The target was small ubiquitin-related modifier 3 (SUMO3): MSEEKPKEGVKTENDHINLKVAGQDGSVVQFKIKRHTPLSKLMKAYCERQGLSMRQIRFRFDGQPINETDTPAQLEMEDEDTIDVFQQQTGGVPESSLAGHSF

The starting binder was a 120-residue nanobody: QVQLVESGGGMVQPGGSLRLSCAASGFRENIPYLSWVRRAPGKGPEWVSVIFSDPDIMSYADSVEGRFTISRDNAKNTLYLQMNSLKPEDTALYYCARGPRGSRGGPDYWGQGTQVTVSS

The predicted pose of the binder on its target:
Amino acid sequence: MSEEKPKEGVKTENDHINLKVAGQDGSVVQFKIKRHTPLSKLMKAYCERQGLSMRQIRFRFDGQPINETDTPAQLEMEDEDTIDVFQQQTGGVPESSLAGHSF
Amino acid sequence: QVQLVESGGGMVQPGGSLRLSCAASGFRENIPYLSWVRRAPGKGPEWVSVIFSDPDIMSYADSVEGRFTISRDNAKNTLYLQMNSLKPEDTALYYCARGPRGSRGGPDYWGQGTQVTVSS
Repeated sequence: MSEEKPKEGVKTENDHINLKVAGQDGSVVQFKIKRHTPLSKLMKAYCERQGLSMRQIRFRFDGQPINETDTPAQLEMEDEDTIDVFQQQTGGVPESSLAGHSF
Repeated sequence: QVQLVESGGGMVQPGGSLRLSCAASGFRENIPYLSWVRRAPGKGPEWVSVIFSDPDIMSYADSVEGRFTISRDNAKNTLYLQMNSLKPEDTALYYCARGPRGSRGGPDYWGQGTQVTVSS
């Protein structure tokens, strides 16, 4: 709350951004990453935490698919923005909405 | 055998700082993600922060965001928690742990904990 010293551009913490990843099972996991870090690294960390495979799911921000090389800066993400996780679309066959894993 | 050993706890006044360390040993392969969990008086365990295999990716509980910084030194198999702007509600026994996994999973391995007490 009481930390707001702008330097290096806008804020003392403009190097990092907090993002939420919301699963279809209602889960939310929060990550802190650098604004210039490829989002593929966040997606891998999410799978690591959830025990999921990258092949089973897709990630969207603001309704748009996230590409491997996209960064928070490139997508103009702001602190506390949410990334949505959903089933990988393969061949148009609906995957179960319960495909998320829990431990 | 796997061991996680915490250190760096102590007594500090509100607004103060402490740095916790966790020495990890006995892991045969790369250490996956590691976390800090705390248990305050009268409360159950509360997840504080986690750092992933990629040390540039981390996560924090809302209650510590902006005040605590997690980091790891993979060459030394050591996890750190830099705690700044400490508040009385941060008083707890702090554990280093491997996990949790999934939205509900608990840690596989725990340390003995290091006590942090924030009071005037």

The site lay where a target strand, including Q30, F31, K32 and I33, met a helix bearing K41, A45, E48 and R49. The nanobody approached it mainly through CDR2, setting F52 and I57 against the hydrophobic patch around target F31 and pairing the backbone of M58 with that of target K32. Residues are numbered sequentially along each chain, not by an antibody scheme.

All structures and binding effects described here were inferred by computation, not observed in experiments. Each mutant was made from the best design so far, called the baseline, and compared with it.

The first mutant carried P32I in CDR1, where the proline only grazed target E48. The predicted effect was negative. The model could not place this mutant reliably, and so faint an original contact does not explain the result.

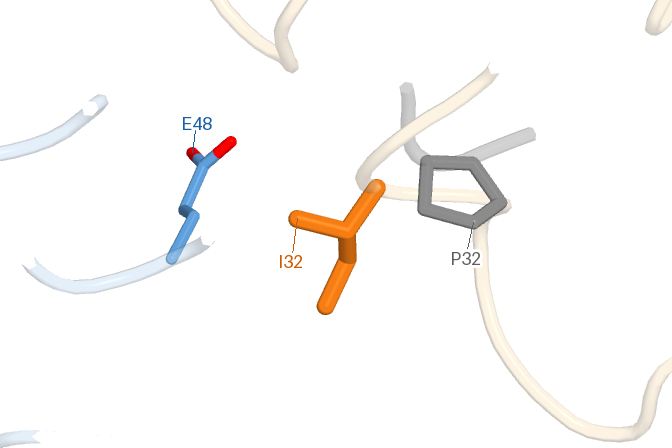
P32I is shown beside target E48, with the old side chain gray, the new one orange and the target in blue. Dashes in these pictures mark polar contacts in a single prediction; only those that persist from model to model count as bonds in the text.

F52N replaced a CDR2 phenylalanine that rested on target F31, A45 and R49. This change was computed to be unfavorable, and no dependable pose emerged. A small, polar asparagine probably could not cover the surface that the aromatic ring had buried between strand and helix.

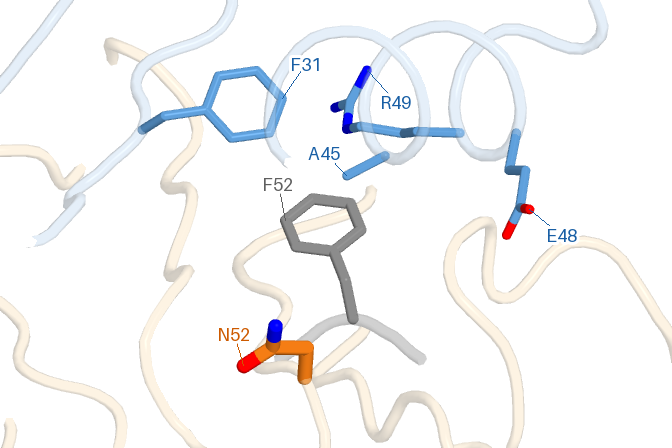
F52N is shown with target F31, A45, E48 and R49.

S53G, D54E and G102T came together. In the baseline, S53 hydrogen-bonded to target E48, D54 formed a salt bridge with target K41, and G102 in CDR3 brushed target Q50 and F103. By the model, the mutant was less likely to bind. Its placement was uncertain; losing the serine hydroxyl, lengthening the acid or stiffening CDR3 could each have contributed.

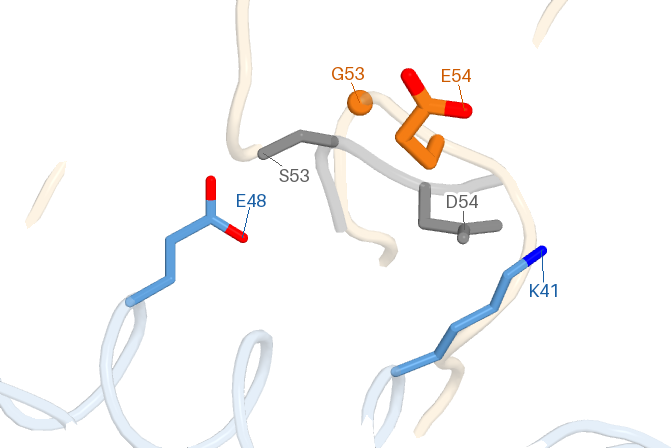
D54E and S53G are laid onto the baseline pose, near target K41 and E48.

S53A changed only the serine, which engaged target E48 through both backbone and side chain. The predicted effect was negative, with no trustworthy pose to inspect. Alanine is close to serine in size but lacks the hydroxyl, which suggests that the side-chain hydrogen bond was useful in this baseline.

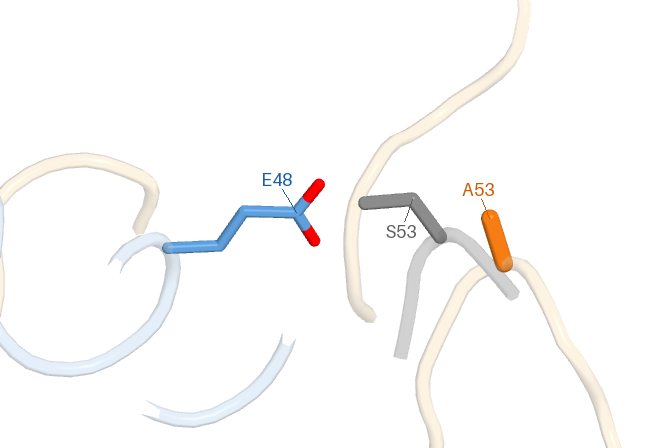
S53A is shown next to target E48.

Y33T shortened a CDR1 side chain that had lain against target E48. It was computed to be strongly favorable. The threonine hydrogen-bonded to E48, and binder F52 now packed against that glutamate too. Removing the bulky ring may have let the binder settle closer to the helix while offering the carboxylate a well-placed hydroxyl. Y33T became part of the baseline.

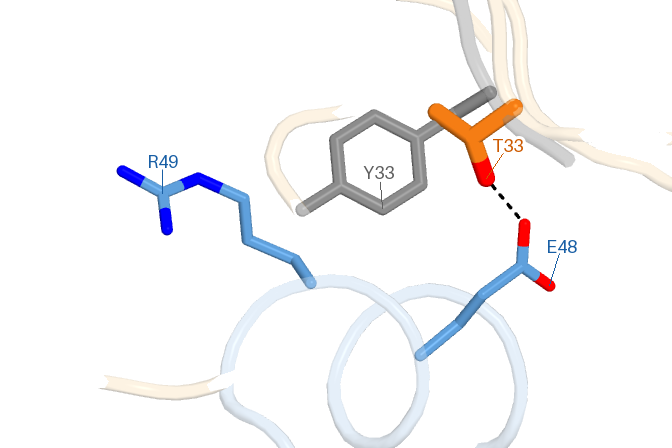
Y33T is shown with target E48 and R49.

G106K put a lysine in CDR3, at a glycine with no lasting target contact. The model rated this mutant far less likely to bind and found no convincing pose. Contacts offer no explanation, though the loop may have needed the backbone freedom of glycine.

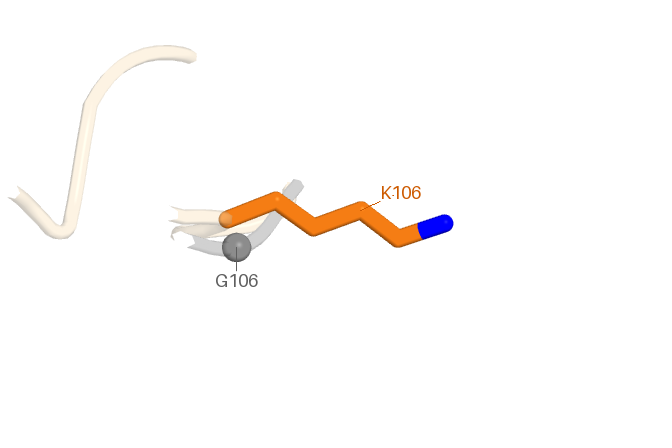
G106K is laid onto the baseline pose, with no target residue near enough to draw.

I57T altered the CDR2 residue nestled among target F31, I33, K41 and A45. The predicted effect was strongly negative, and the binder's position became uncertain. Threonine keeps the branched shape of isoleucine but is shorter and polar, so it probably underfilled this hydrophobic pocket and brought in a hydroxyl with no partner.

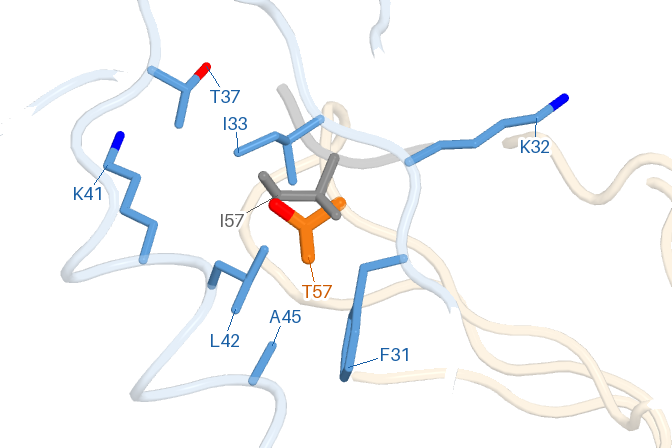
I57T is shown among target residues including F31, I33, K41 and A45.

D56K reversed the charge of a CDR2 residue that lightly touched target K32, I33 and K41. It was computed to be very unfavorable. No reliable structure resulted, but repulsion from the nearby target lysines is a plausible cause, since charges can interact without close packing.

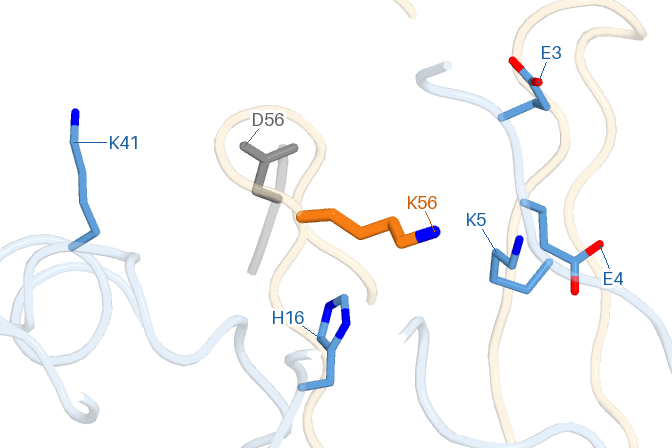
D56K is shown with target E3, E4, K5, H16 and K41.

P100Q replaced a CDR3 proline that leaned on target R49. Binding became much less likely, by the model, which could not settle on a pose. The proline ring may have both supplied a compact contact and held the loop in shape, which a flexible glutamine would do poorly.

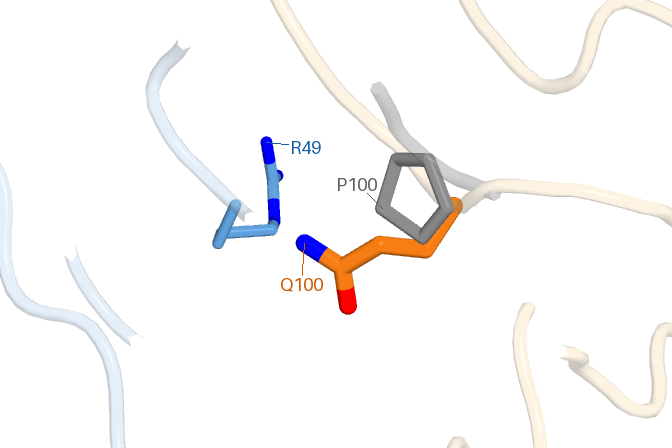
P100Q is laid onto the baseline pose beside target R49.

The next mutant combined F52W, D56E and R101E. F52 had packed against target F31, A45, E48 and R49, while D56 skimmed target K32, I33 and K41, and R101 in CDR3 just reached target R49. The predicted effect was positive. W52 stayed on F31 and A45 and hydrogen-bonded to E48, E56 lightly touched target H16 and K34, and E101 made no steady contact.

The surrounding interface also rearranged. Binder T33 and S53 lost their hydrogen bonds to target E48, but P55 gained packing on target K41, S59 on target F31, and the Y60 backbone paired with that of target Q30. Tryptophan may have suited the site because it joins a broad hydrophobic face to a hydrogen-bond donor, although no single change can take the credit. All three joined Y33T in the baseline.

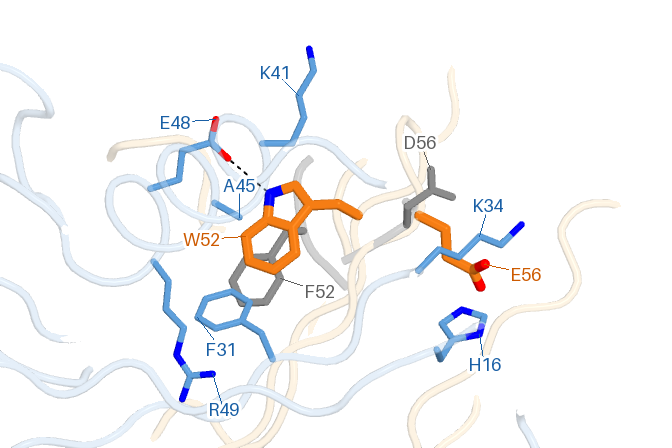
F52W and D56E are shown with target H16, F31, K34, K41, A45, E48 and R49.

I57D, S59Q and P100W were then made together. In this baseline, I57 still sat among target F31, I33, K41 and A45, S59 in CDR2 touched target F31 and hydrogen-bonded to target R49, and P100 rested on target E48. The combination was computed to be highly unfavorable and yielded no credible pose. Burying an aspartate in a hydrophobic pocket is usually costly, but the larger side chains at the other positions may also have interfered.

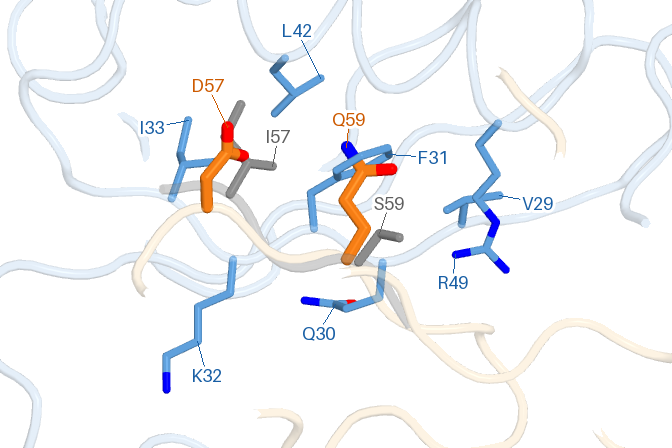
I57D and S59Q are laid onto the baseline pose, near target residues including F31, I33, L42 and R49.

Another mutant carried I57L, S59F and G102H, altering the pocket isoleucine, the serine that met target F31 and R49, and a glycine that now grazed target E48. It was far less likely to bind, by the model. In a shifted pose, L57 kept target F31, I33 and K41 but traded A45 for L42. F59 packed against target V29, F31 and R49 without the serine's hydrogen bond, H102 had no steady contact, and binder E65 gained a hydrogen bond to target Q30. The reshaped hydrophobic side chains may have pushed CDR2 out of its best fit, though the three effects cannot be separated.

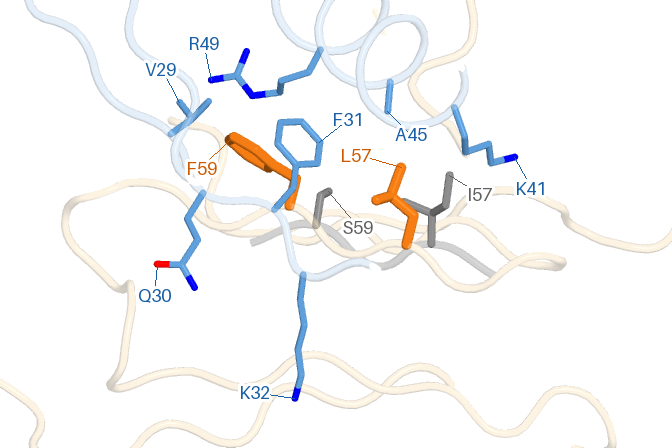
I57L and S59F are shown with target residues including V29, F31, K41, A45 and R49.

G102R changed that CDR3 glycine alone, at its glancing contact with target E48. The predicted effect was negative, even though the arginine packed against target R49 and hydrogen-bonded to its backbone. These added contacts do not account for the outcome; lost glycine flexibility may have outweighed them.

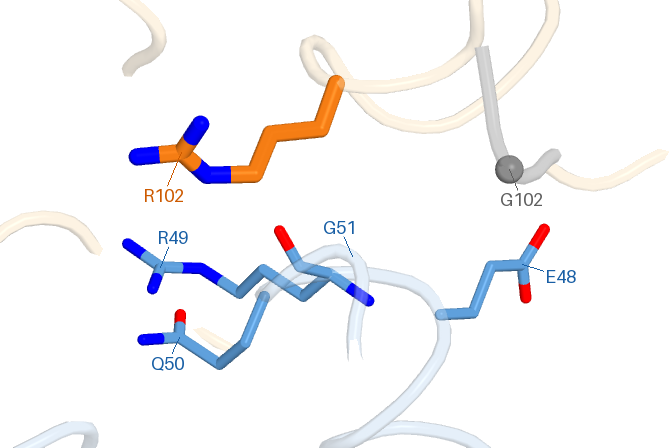
G102R is shown with target E48, R49, Q50 and G51, the old binder laid onto the new pose.

I57R put arginine where isoleucine had touched target F31, I33, K41 and A45. This was computed to be very unfavorable, and the complex was left poorly defined. A long, charged side chain probably fitted the compact pocket badly, particularly beside the positive charge of K41.

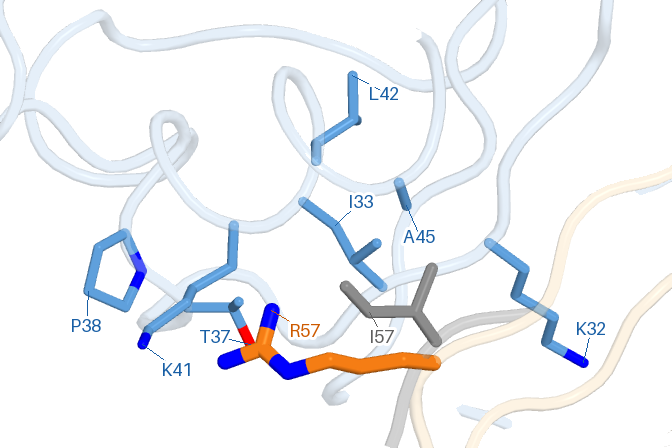
I57R is laid onto the baseline pose, among target residues including I33, K41, L42 and A45.

P55D, M58N and P100E formed the next set. P55 in CDR2 had lain against target T37 and K41, M58 had both packed on target K32 and paired with its backbone, and P100 had touched target E48. The model judged the mutant less likely to bind.

The pose moved, and D55 made a backbone hydrogen bond to target H16. N58 kept the backbone pairing but not the packing. E100 formed a salt bridge with target R49 and bonded to its backbone, yet sat near the like charge of target E48. Binder E56 gained contacts with target K34, T37 and K41, while I57 lost target A45, and Y60 and E65 lost their backbone pairing and packing, respectively, with target Q30. The new polar contacts apparently did not repay the repulsion and the loosened hold on pocket and strand.

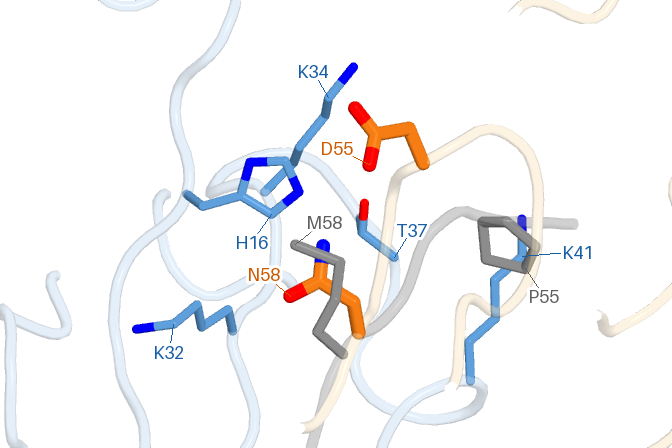
M58N and P55D are shown with target H16, K32, K34, T37 and K41.

S59D introduced an acid at the serine that touched target F31 and hydrogen-bonded to target R49. The predicted effect was strongly negative, and no pose could be assigned with confidence. A salt bridge to R49 might have seemed possible, but stripping water from a carboxylate beside F31 probably cost too much, and space there may have been tight.

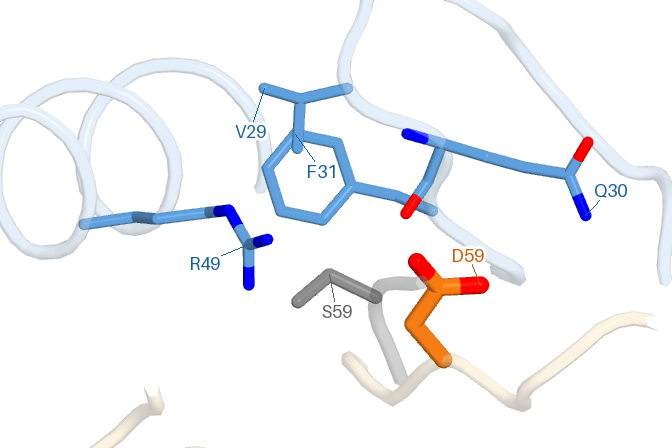
S59D is shown with target V29, Q30, F31 and R49.

G102N placed a modest polar side chain at the glycine that skirted target E48. It was computed to be unfavorable. The asparagine only brushed target R49, and binder I57 lost its packing on target A45, hinting that a side chain here could disturb the fit of CDR2.

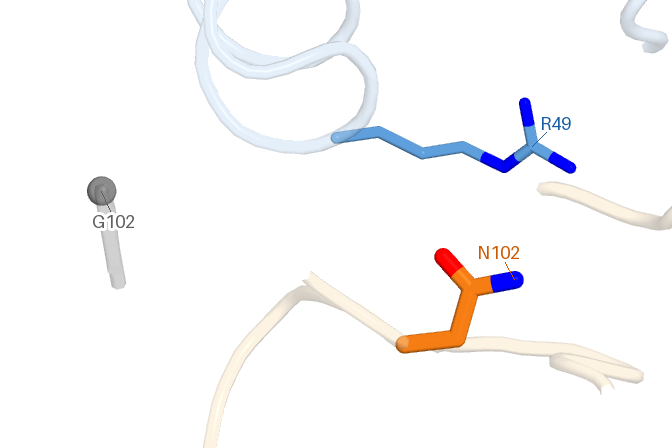
G102N is shown near target R49, the old binder laid onto the new pose.

The best design overall carried Y33T, F52W, D56E and R101E: QVQLVESGGGMVQPGGSLRLSCAASGFRENIPTLSWVRRAPGKGPEWVSVIWSDPEIMSYADSVEGRFTISRDNAKNTLYLQMNSLKPEDTALYYCARGPEGSRGGPDYWGQGTQVTVSS

By the model, it was far more likely to bind than the starting nanobody, although its interface was predicted with only moderate confidence.

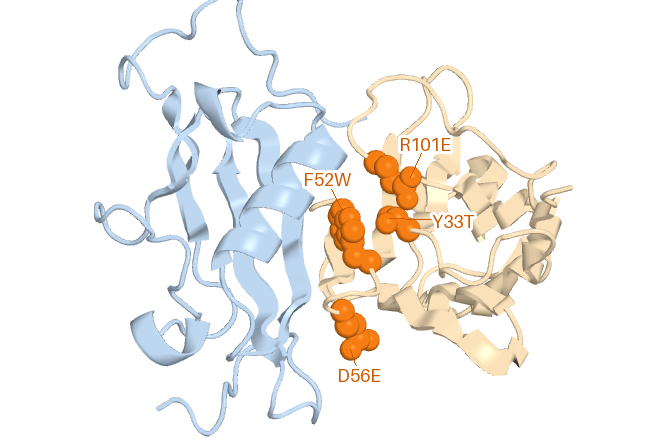
The final complex is shown with the target pale blue, the binder pale orange and the side chains changed from the start as orange spheres.

For this target, the predictions favored an interface carried by CDR2 and the adjoining framework. Binder position 52 called for an aromatic ring over target F31 and A45, with tryptophan also able to bond to E48. Position 57 favored isoleucine in the neighboring pocket, and position 59 a small, neutral serine between target F31 and R49. The backbones of binder M58 and Y60 paired with the target strand, while P55 and P100 supplied compact packing on target K41 and E48.

Around that core, the predictions preferred threonine to tyrosine at binder position 33, serine at 53, an acid at 56 near the target's lysines, and glycines at 102 and 106. They argued against polar or charged residues at 57, bulk or negative charge at 59, positive charge at 56, and replacing P100. Extra contacts at the rim brought no predicted benefit when they came with a poorer fit at the center.